Target, the fibronectin type-III domain of human myosin-binding protein H: PPSSIRLLDVWGCNAALQWTPPQDTGNTELLGYMVQKADKKTGQWFTVLERYHPTTCTISDLIIGNSYSFRVFSENLCGLSTSATVTKELAHIQKA

Starting antibody Fv, with its heavy chain (HC) and light chain (LC) each numbered sequentially: VH: QVQLVQSGAEVKKPGASVKVSCKASGYTFTDYAIGWFRQAPGQGLEWIGDILPFFGITNYNEIFKGKATMTADTSTNTAYMELSSLRSEDTAVYYCSRDGIGGLLAYWGQGTLVTVSS VL: DIQMTQRPDSLSASVGDRVTMSCKSSQSLYQSDVNINFLTWYQQKPGQPPKLLIYWASNRASGVPDRFSGSGSGTDFTFTISSLQPEDIATYYCQNSLIDTYTFGQGTKVEIK

Folding the sequences together gives this model.
């Protein structure tokens, strides 16, 4: 999994994320990342990015009044990492 | 007025276990990870691990895997860290801290001294 | 893991002196996509928990006096107290906040002559 993930900023219906690659990359090429979100109300995870190559993104169209957690899986030739790295705090989407 | 209040000092014999509590107030407990750290006398800080209470997701420093167990009780807004098989080198002040952005540790408990002596 | 090394281990200075200490990381803490160095500085007085002073190498936390500053990038970082005050007697720690396995320097103890 990535060695960290951060919620850098929240504005409007958007959350900015940044993560760091897995520290152990020696034997296997990274193919990309999968990013998922979970609404606090349901606790269920949904995929928002697949095979994504950069290590930063902005997740938009988040629902006002909700709070979200995010997680990132790394992917190599053997598939997705067995665990994900989860944001240390929930993103709170402000009411306009 | 985020506040983290830890349980009191403990004296333990080698081989015993200790469970340190960290009661949170002034914020939504489920939404922020609680990190655990220790500081041996005259030494620097060591990260033990953290827990995100909403999901119960834990991350451990490799050197504490099998030694430390972190839990959280969302009904009492209290995080716990248990150390097993205590040795004299586990004598330290143990701290909890609220983690937010990842590693910006602005809020700390007062510390819990755990002394392991025969 | 990222190892953090501070220099010096201790220093003595007079009230009003400019105090400087260094922190070196075994890996770069700089992330160009966000232009951030993930390096944090803490102050710790005896019997107290650490107090956050500087985050992202150079940003002062809320309520931290202007005499405290941080600089540097990549693997080499500097913490400065522009005019040492008696209440600044403490040990100062740098911390890797780039990866989740947080690591701290061994500390620099600051004393008054």
């Amino acid at each position: 999994p990535p060695s960290s993930i951060r919620l850098l900023d929240v504005w409007g219906c958007n959350a900015a994320l940044q993560w760091t690659p897995p520290q152990d990359t020696g034997n296997t090429e990274l193919l990309g990342y999968m990013v998922q979100k979970a609404d606090k109300k349901t606790g269920q995870w949904f995929t928002v990015l697949e095979r994504y190559h950069p290590t930063t993104c902005t997740i938009s169209d988040l629902i006002i009044g909700n709070s979200y957690s995010f997680r990132v899986f790394s992917e190599n030739l053997c598939g997705l990492s067995t665990s994900a790295t989860v944001t240390k705090e929930l993103a709170h989407i402000q009411k306009a | 007025q985020v506040q983290l209040v830890q349980s009191g000092a403990e004296v333990k014999k080698p081989g015993a276990s200790v469970k340190v509590s960290c009661k949170a107030s002034g914020y939504t407990f489920t939404d922020y990870a609680i990190g655990w750290f220790r500081q041996a006398p005259g030494q620097g800080l060591e990260w033990i691990g953290d827990i995100l209470p909403f999901f119960g997701i834990t991350n451990y420093n490799e050197i504490f895997k099998g030694k430390a167990t972190m839990t959280a009780d969302t009904s009492t807004n209290t995080a716990y860290m248990e150390l097993s098989s205590l040795r004299s080198e586990d004598t330290a002040v143990y701290y909890c801290s609220r983690d937010g952005i990842g590693g910006l540790l602005a809020y700390w408990g007062q510390g819990t001294l755990v002394t392991v002596s025969s | 893991d990222i190892q953090m090394t501070q220099r010096p281990d201790s220093l003595s200075a007079s009230v009003g002196d400019r105090v400087t200490m260094s922190c070196k990381s075994s890996q770069s803490l700089y992330q160009s996509d966000v232009n951030i160095n993930f390096l944090t500085w803490y102050q710790q007085k005896p019997g107290q928990p650490p107090k956050l002073l500087i985050y992202w190498a150079s940003n002062r936390a809320s309520g931290v006096p202007d005499r405290f500053s941080g600089s540097g990038s990549g693997t080499d970082f500097t913490f400065t107290i522009s005019s040492l005050q008696p209440e600044d007697i403490a040990t100062y720690y740098c911390q890797n906040s780039l990866i989740d396995t947080y690591t701290f320097g061994q500390g620099t103890k600051v004393e008054i002559k």

All structures here are predicted, and each effect described comes from a computed assessment of the interface rather than a measurement.

## Round 1: HC 55

HC Phe55Leu, in CDR-H2, gives a predicted gain and becomes the template. The phenylalanine lay against target Gly43, Trp45 and Ser69, whereas leucine only grazes Gly43 and Trp45. Its neighbour HC Phe54, however, now reaches target Ser69 and Leu90. The smaller side chain probably gives the adjacent ring room to settle, so the benefit appears next door to the edit.

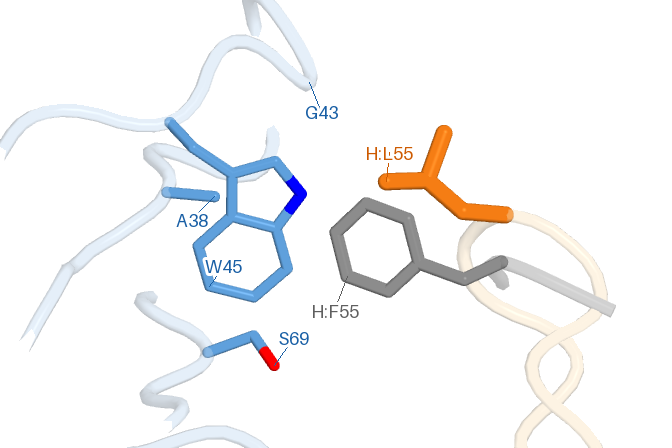
HC Phe55Leu near target Gly43, Trp45 and Ser69, with the old side chain in gray, the new one in orange and target residues in blue. Only one of the repeated predictions is pictured each time, with dashes for its possible hydrogen bonds; the text counts only contacts that most of the models share.

## Round 2: HC 54

With HC Phe54Ile, predicted affinity is much lower, and the template stays. The ring spanned target Lys40, Gly43, Ser69 and Leu90, but isoleucine holds only Lys40 and Leu90. HC Thr30 also loses its hydrogen bond to target Lys40. Hydrophobicity alone seems insufficient here, since a short, branched side chain cannot cover the same surface as a flat ring.

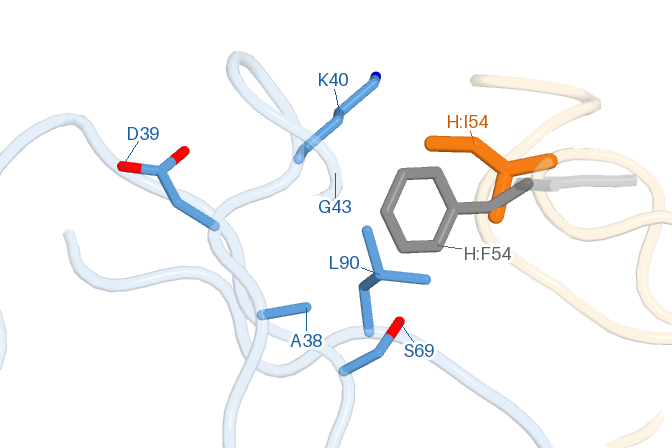
HC Phe54Ile with target Lys40, Gly43, Ser69 and Leu90.

## Round 3: HC 52 and LC 33

HC Leu52Tyr/LC Asp33Arg causes a large predicted loss, and neither edit is kept. In the template, HC Leu52 in CDR-H2 rests on target Leu90, while LC Asp33 in CDR-L1 hydrogen-bonds to target Thr55 and touches Thr56. The model cannot place the edited antibody reliably, so there are no new contacts to read. Crowding by tyrosine and the charge reversal are both plausible causes, and this round cannot separate them.

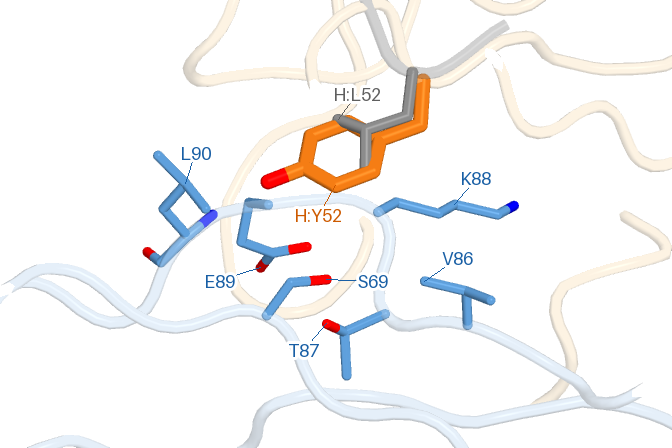
HC Leu52Tyr with target Val86, Lys88 and Leu90.

## Round 4: HC 55 and 57

The modelled interface deteriorates sharply with HC Leu55Phe/Ile57Tyr, so both edits are dropped. The restored phenylalanine sits against target Trp45 and Ser69. Tyrosine keeps the isoleucine's contact with target Val86 and adds a hydrogen bond to Trp45. Meanwhile HC Phe54 loses target Gly43 and Ser69, and LC Asp33 loses target Thr56.

Reversing round 1 probably explains part of the loss, with the rings at HC 54 and 55 competing for Ser69. The tyrosine's share is not isolated, but its hydrogen bond does not rescue the pair.

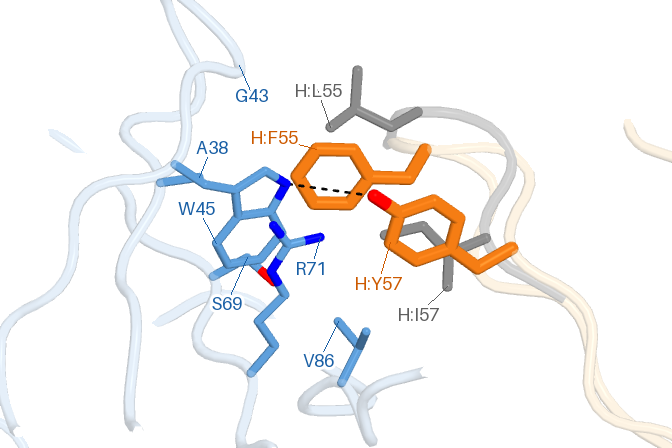
HC Leu55Phe/Ile57Tyr with target Gly43, Trp45, Ser69 and Val86.

## Round 5: HC 99

HC Asp99Tyr, in CDR-H3, leaves predicted affinity about the same, and the template is unchanged. Both side chains lie against target Lys88, and a backbone hydrogen bond appears between HC Gly102 and target Leu7. The aspartate made no salt bridge with the lysine, a role filled in the starting design by HC Asp50 and LC Asp100. That may be why its charge is dispensable.

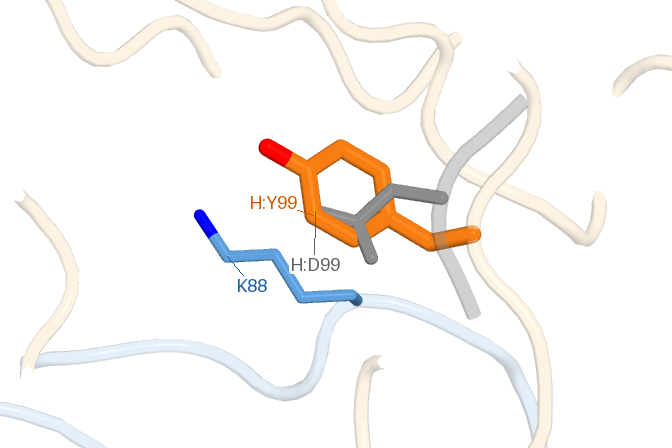
HC Asp99Tyr beside target Lys88.

## Round 6: HC 99 and LC 98

After HC Asp99Glu/LC Leu98Phe, the design is far less likely to bind, by the model, and is set aside. HC Asp99 touched target Lys88. LC Leu98, in CDR-L3, contacted target Thr20 and used its backbone to hydrogen-bond with Ser4 and Arg6. No dependable pose emerges for the edited pair. Both edits are chemically modest, and without contacts to compare, the loss cannot be assigned to either.

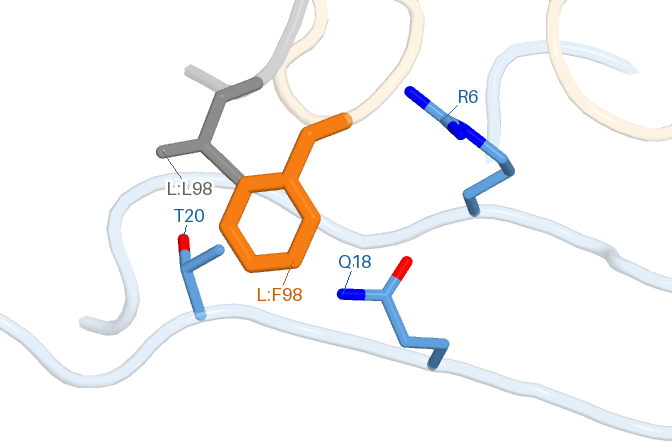
LC Leu98Phe with target Arg6, Gln18 and Thr20.

## Round 7: LC 38

LC Phe38Leu, in CDR-L1, brings a predicted loss and is not carried forward. Leucine still meets target Arg6, and the backbone of LC Leu98 gains a hydrogen bond to target Thr20. However, LC Asp33 slips off target Thr56, and LC Val34 off target Leu8. An aromatic face is generally a good partner for arginine, and this ring may also brace the loop that carries those residues.

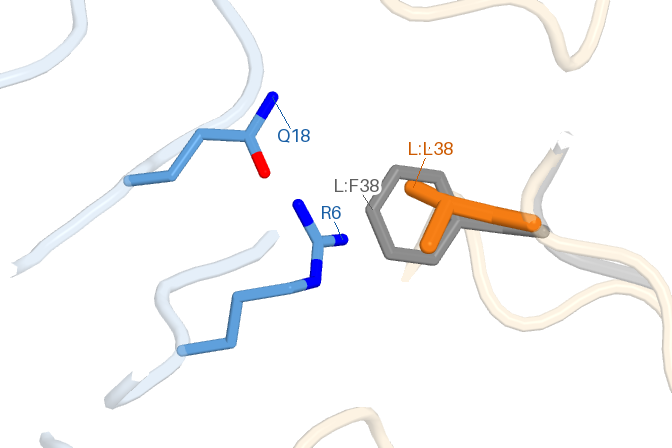
LC Phe38Leu near target Arg6 and Gln18.

## Round 8: HC 99 and 101

Predicted affinity is higher with HC Asp99Tyr/Ile101His, and both edits enter the template. Tyrosine again takes over the contact with target Lys88. At HC 101, isoleucine brushed target Arg6, Leu7 and Glu89, while histidine lightly touches Leu8 and Glu89. The backbone of HC Gly102 gains a hydrogen bond to target Glu89.

Because the tyrosine alone made little difference in round 5, the histidine is implicated, either by itself or in partnership with it. Its own contacts are faint, so it may act by adjusting how CDR-H3 sits.

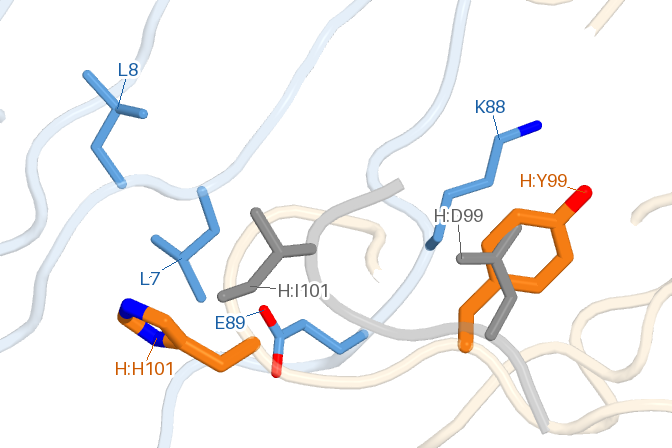
HC Asp99Tyr/Ile101His with target Leu7, Leu8, Lys88 and Glu89.

## Round 9: HC 32

The model sees no real change from HC Tyr32Arg, in CDR-H1, and the template retains tyrosine. That residue leans on target Glu89 and hydrogen-bonds to His92. Arginine exchanges these contacts for a salt bridge with Glu89, while HC Asp31 loses its packing against target Lys40. The new charge pair appears only to repay what is given up.

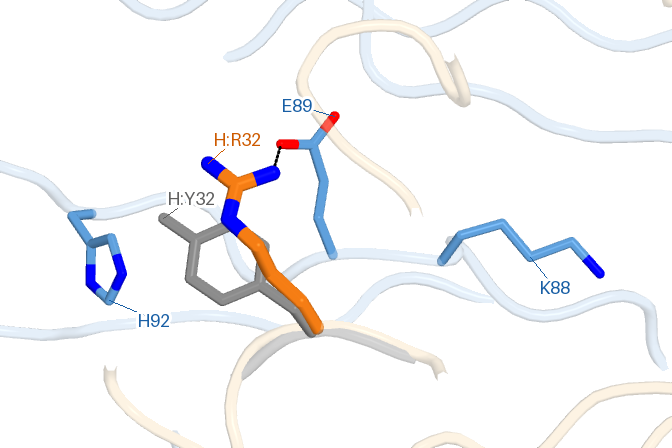
HC Tyr32Arg with target Glu89 and His92.

## Round 10: HC 57

HC Ile57Trp makes the design less likely to bind, by the model, and isoleucine stays. Tryptophan contacts target Val86 just as isoleucine did, gaining no new partner, and HC Phe54 loses touch with target Ala38. As with the tyrosine in round 4, extra bulk here coincides with poorer seating of Phe54, which suggests that this loop has little room to spare.

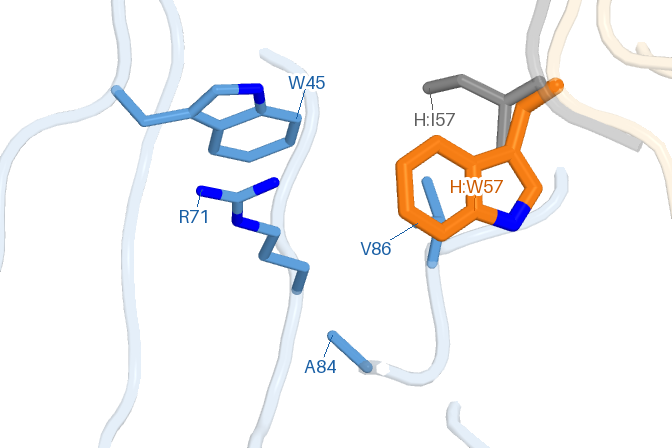
HC Ile57Trp near target Trp45, Arg71 and Val86.

## Round 11: HC 54 and LC 31

A large predicted loss follows HC Phe54Glu/LC Gln31Arg, and the pair is discarded. The phenylalanine covered target Ala38, Lys40, Gly43, Ser69 and Leu90, whereas glutamate finds no stable contact, even with Lys40 nearby. In CDR-L1, the glutamine skimmed target Gln18 and Thr20, and arginine instead hydrogen-bonds to Thr55.

Target Arg6 gains a salt bridge with LC Asp100 and a hydrogen bond with the HC Gly102 backbone. Packing is lost between HC Asp31 and target Lys40, HC Leu52 and target Leu90, and LC Phe38 and target Arg6. Given round 2, removing the ring is the likelier cause, though the arginine's own effect is unknown.

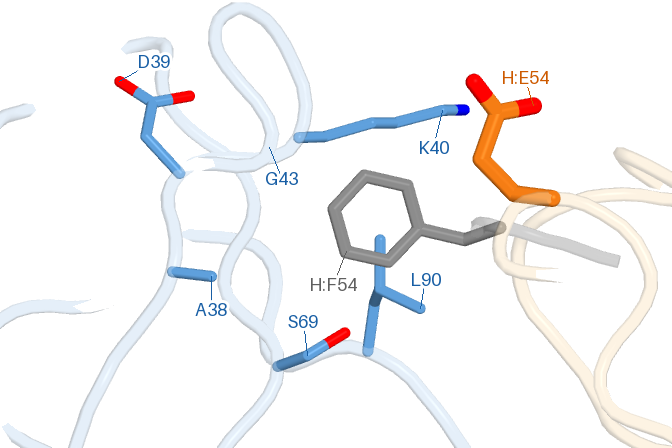
HC Phe54Glu with target Ala38, Lys40, Gly43, Ser69 and Leu90.

## Round 12: LC 33 and 98

With LC Asp33Glu/Leu98Tyr the modelled interface deteriorates, and the template stands. The longer acid leaves target Thr55 and Thr56 for Pro54. Tyrosine preserves the leucine's backbone hydrogen bonds to target Ser4 and Arg6, along with the Thr20 contact. LC Gln31 gains hydrogen bonds to target Thr55 and the Trp19 backbone.

With contacts both gained and lost, the cause is unclear. Rounds 3 and 6 also changed one or the other of these positions and fared poorly, but always alongside a second edit.

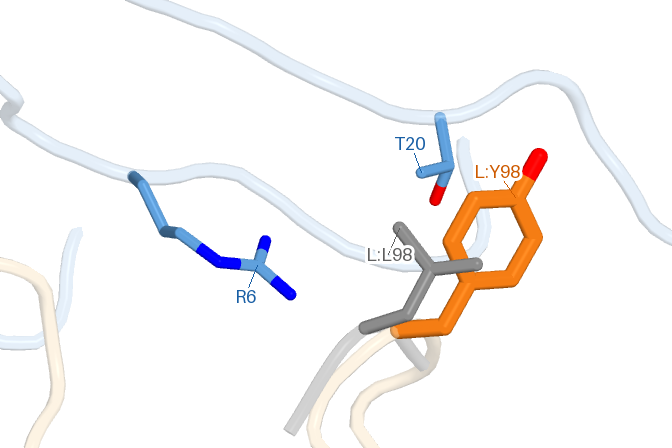
LC Leu98Tyr beside target Arg6 and Thr20.

## Round 13: HC 55

Predicted affinity falls steeply with HC Leu55Tyr, which is rejected. Leucine sits against target Gly43 and Trp45, while tyrosine contacts Trp45 and Ser69 and hydrogen-bonds to the serine. Packing is lost around it, between HC Phe54 and target Ala38, HC Leu52 and target Leu90, and HC Asp31 and target Lys40. Together with round 1, this suggests that a ring at HC 55 makes its own contacts at its neighbours' expense.

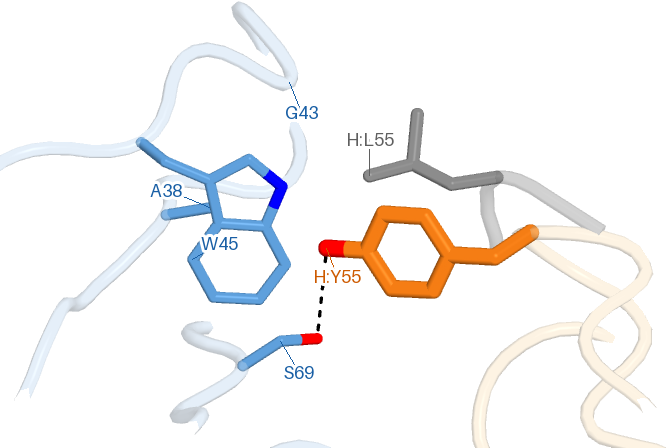
HC Leu55Tyr with target Gly43, Trp45 and Ser69.

## Round 14: HC 102

The modelled interface improves with HC Gly102Met, and the edit joins the template. Glycine offered a backbone hydrogen bond to target Glu89, and methionine trades this for side-chain packing against Arg6 and Leu8. A flexible, nonpolar chain suits both the leucine and the arginine's aliphatic stem, and probably fills space that glycine left empty.

Other contacts shift too. LC Gln31 and LC Asp33 now hydrogen-bond to target Gln18, and Asp33 also lies against it in place of LC Val34. LC Asp33 gives up its bond to target Thr55, and HC Asp31 its packing against target Lys40.

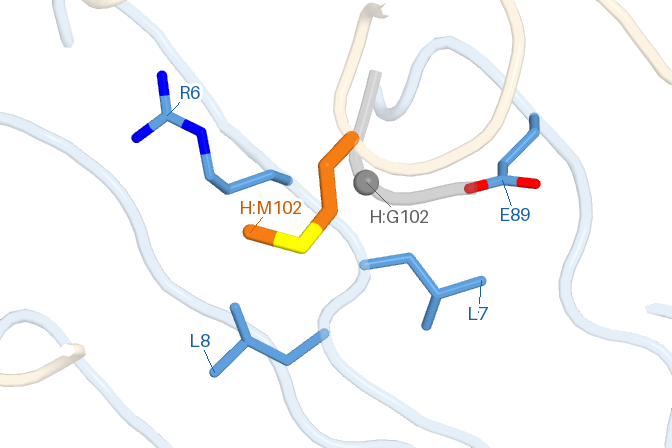
HC Gly102Met with target Arg6, Leu8 and Glu89.

## Round 15: HC 28

HC Thr28Glu, in CDR-H1, is essentially neutral in the prediction and is not adopted. Threonine hardly reached target Lys40, while glutamate forms a salt bridge with it. The HC Met102 backbone also picks up a hydrogen bond to target Glu89. Since HC Thr30 and HC Asp31 already engage Lys40, another partner at the edge of the interface may have little to add.

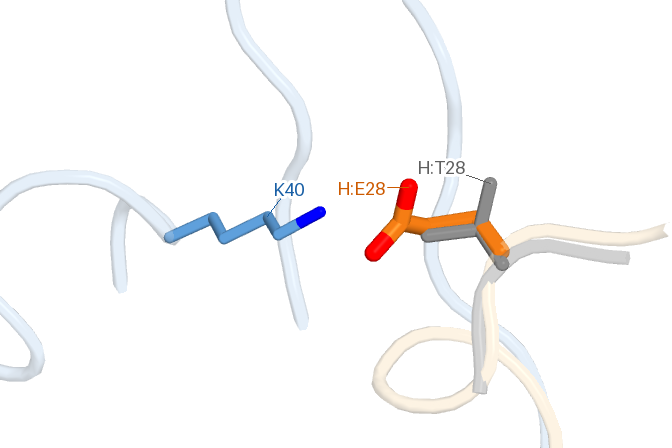
HC Thr28Glu beside target Lys40.

## Round 16: HC 52 and LC 97

HC Leu52Pro/LC Ser97Asn registers a predicted loss, leaving the template as it is. Proline fails to maintain the leucine's contact with target Leu90. In CDR-L3, asparagine only grazes target Arg6, to which the serine's backbone was hydrogen-bonded. HC Phe54 also loses target Ala38 and Gly43, and HC Asp31 its packing with target Leu90.

New hydrogen bonds link HC Asp31 to target His92, HC His101 to the target Leu8 backbone, and the HC Met102 backbone to target Glu89, but they do not compensate. Each edit removes a contact, so either could be responsible.

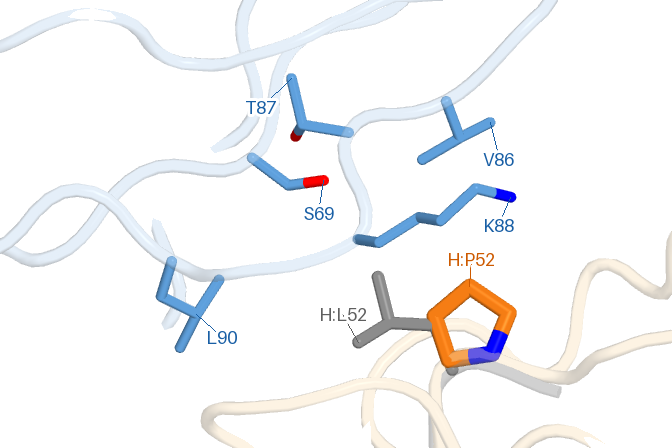
HC Leu52Pro with target Val86, Lys88 and Leu90.

## Round 17: HC 101

Predicted affinity is lower with HC His101Gly, so histidine remains. In this template it rests against target Leu8, whereas glycine makes only a glancing contact with Glu89. HC Asp50 also loses its packing against target Lys88. Removing the side chain probably uncovers part of Leu8 and loosens CDR-H3, consistent with a useful role for histidine in round 8.

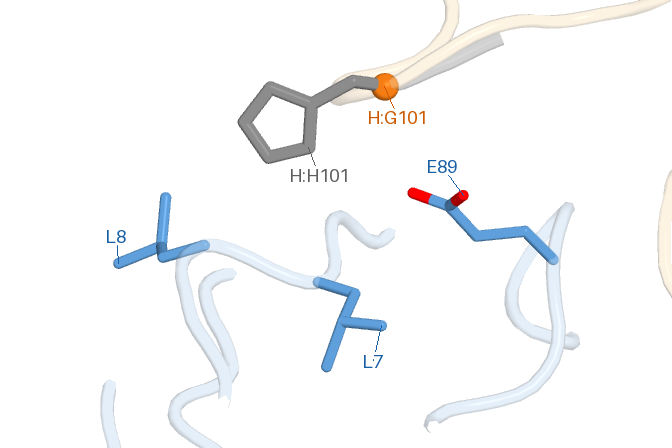
HC His101Gly near target Leu7, Leu8 and Glu89.

## The final design

The best design is the template from round 14, carrying HC Phe55Leu/Asp99Tyr/Ile101His/Gly102Met with the LC unchanged. It shows a large predicted gain over the start, and its interface is modelled with confidence.

Final sequences: VH: QVQLVQSGAEVKKPGASVKVSCKASGYTFTDYAIGWFRQAPGQGLEWIGDILPFLGITNYNEIFKGKATMTADTSTNTAYMELSSLRSEDTAVYYCSRYGHMGLLAYWGQGTLVTVSS VL: DIQMTQRPDSLSASVGDRVTMSCKSSQSLYQSDVNINFLTWYQQKPGQPPKLLIYWASNRASGVPDRFSGSGSGTDFTFTISSLQPEDIATYYCQNSLIDTYTFGQGTKVEIK

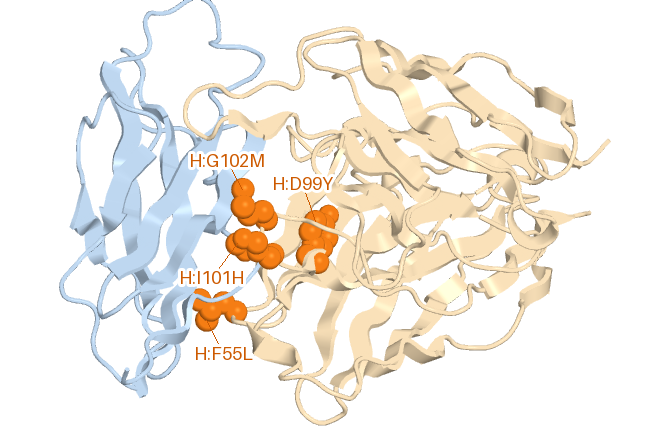
The final complex, with the target in pale blue, the binder in pale orange and side chains that differ from the start as orange spheres.

## What the predictions favor

On the target surface formed by Ala38, Lys40, Gly43, Ser69 and Leu90, the predictions favor phenylalanine at HC 54, flanked by aliphatic residues. These are HC Leu55 against target Trp45, HC Ile57 against target Val86, and HC Leu52 against target Leu90, the last tested only in paired edits. Avoid removing the ring at HC 54 or crowding it with aromatics at HC 55 or 57.

Around target Arg6 and Leu8, the model prefers side chains that cover the surface: methionine at HC 102, histidine at HC 101 and phenylalanine at LC 38. Glycine at either of those HC positions does less well, as does leucine at LC 38. HC 99 accepts aspartate or tyrosine beside target Lys88.

A polar framework persists from start to finish and is sensible to preserve, though much of it is untested. HC Thr30 and Asp31 engage target Lys40, while HC Asp50 and LC Asp100 pair with target Lys88. Backbone hydrogen bonds join CDR-H1 to target Lys88 and Leu90, and CDR-L3 to target Ser3, Ser4 and Arg6. Changes at LC 33, 97 and 98 warrant caution, although their individual effects are unresolved.

Additional salt bridges to target Lys40 or Glu89 bring no predicted benefit, and new hydrogen bonds repeatedly fail to offset lost packing. The predictions favor side chains that fit the available space while leaving their neighbours well seated.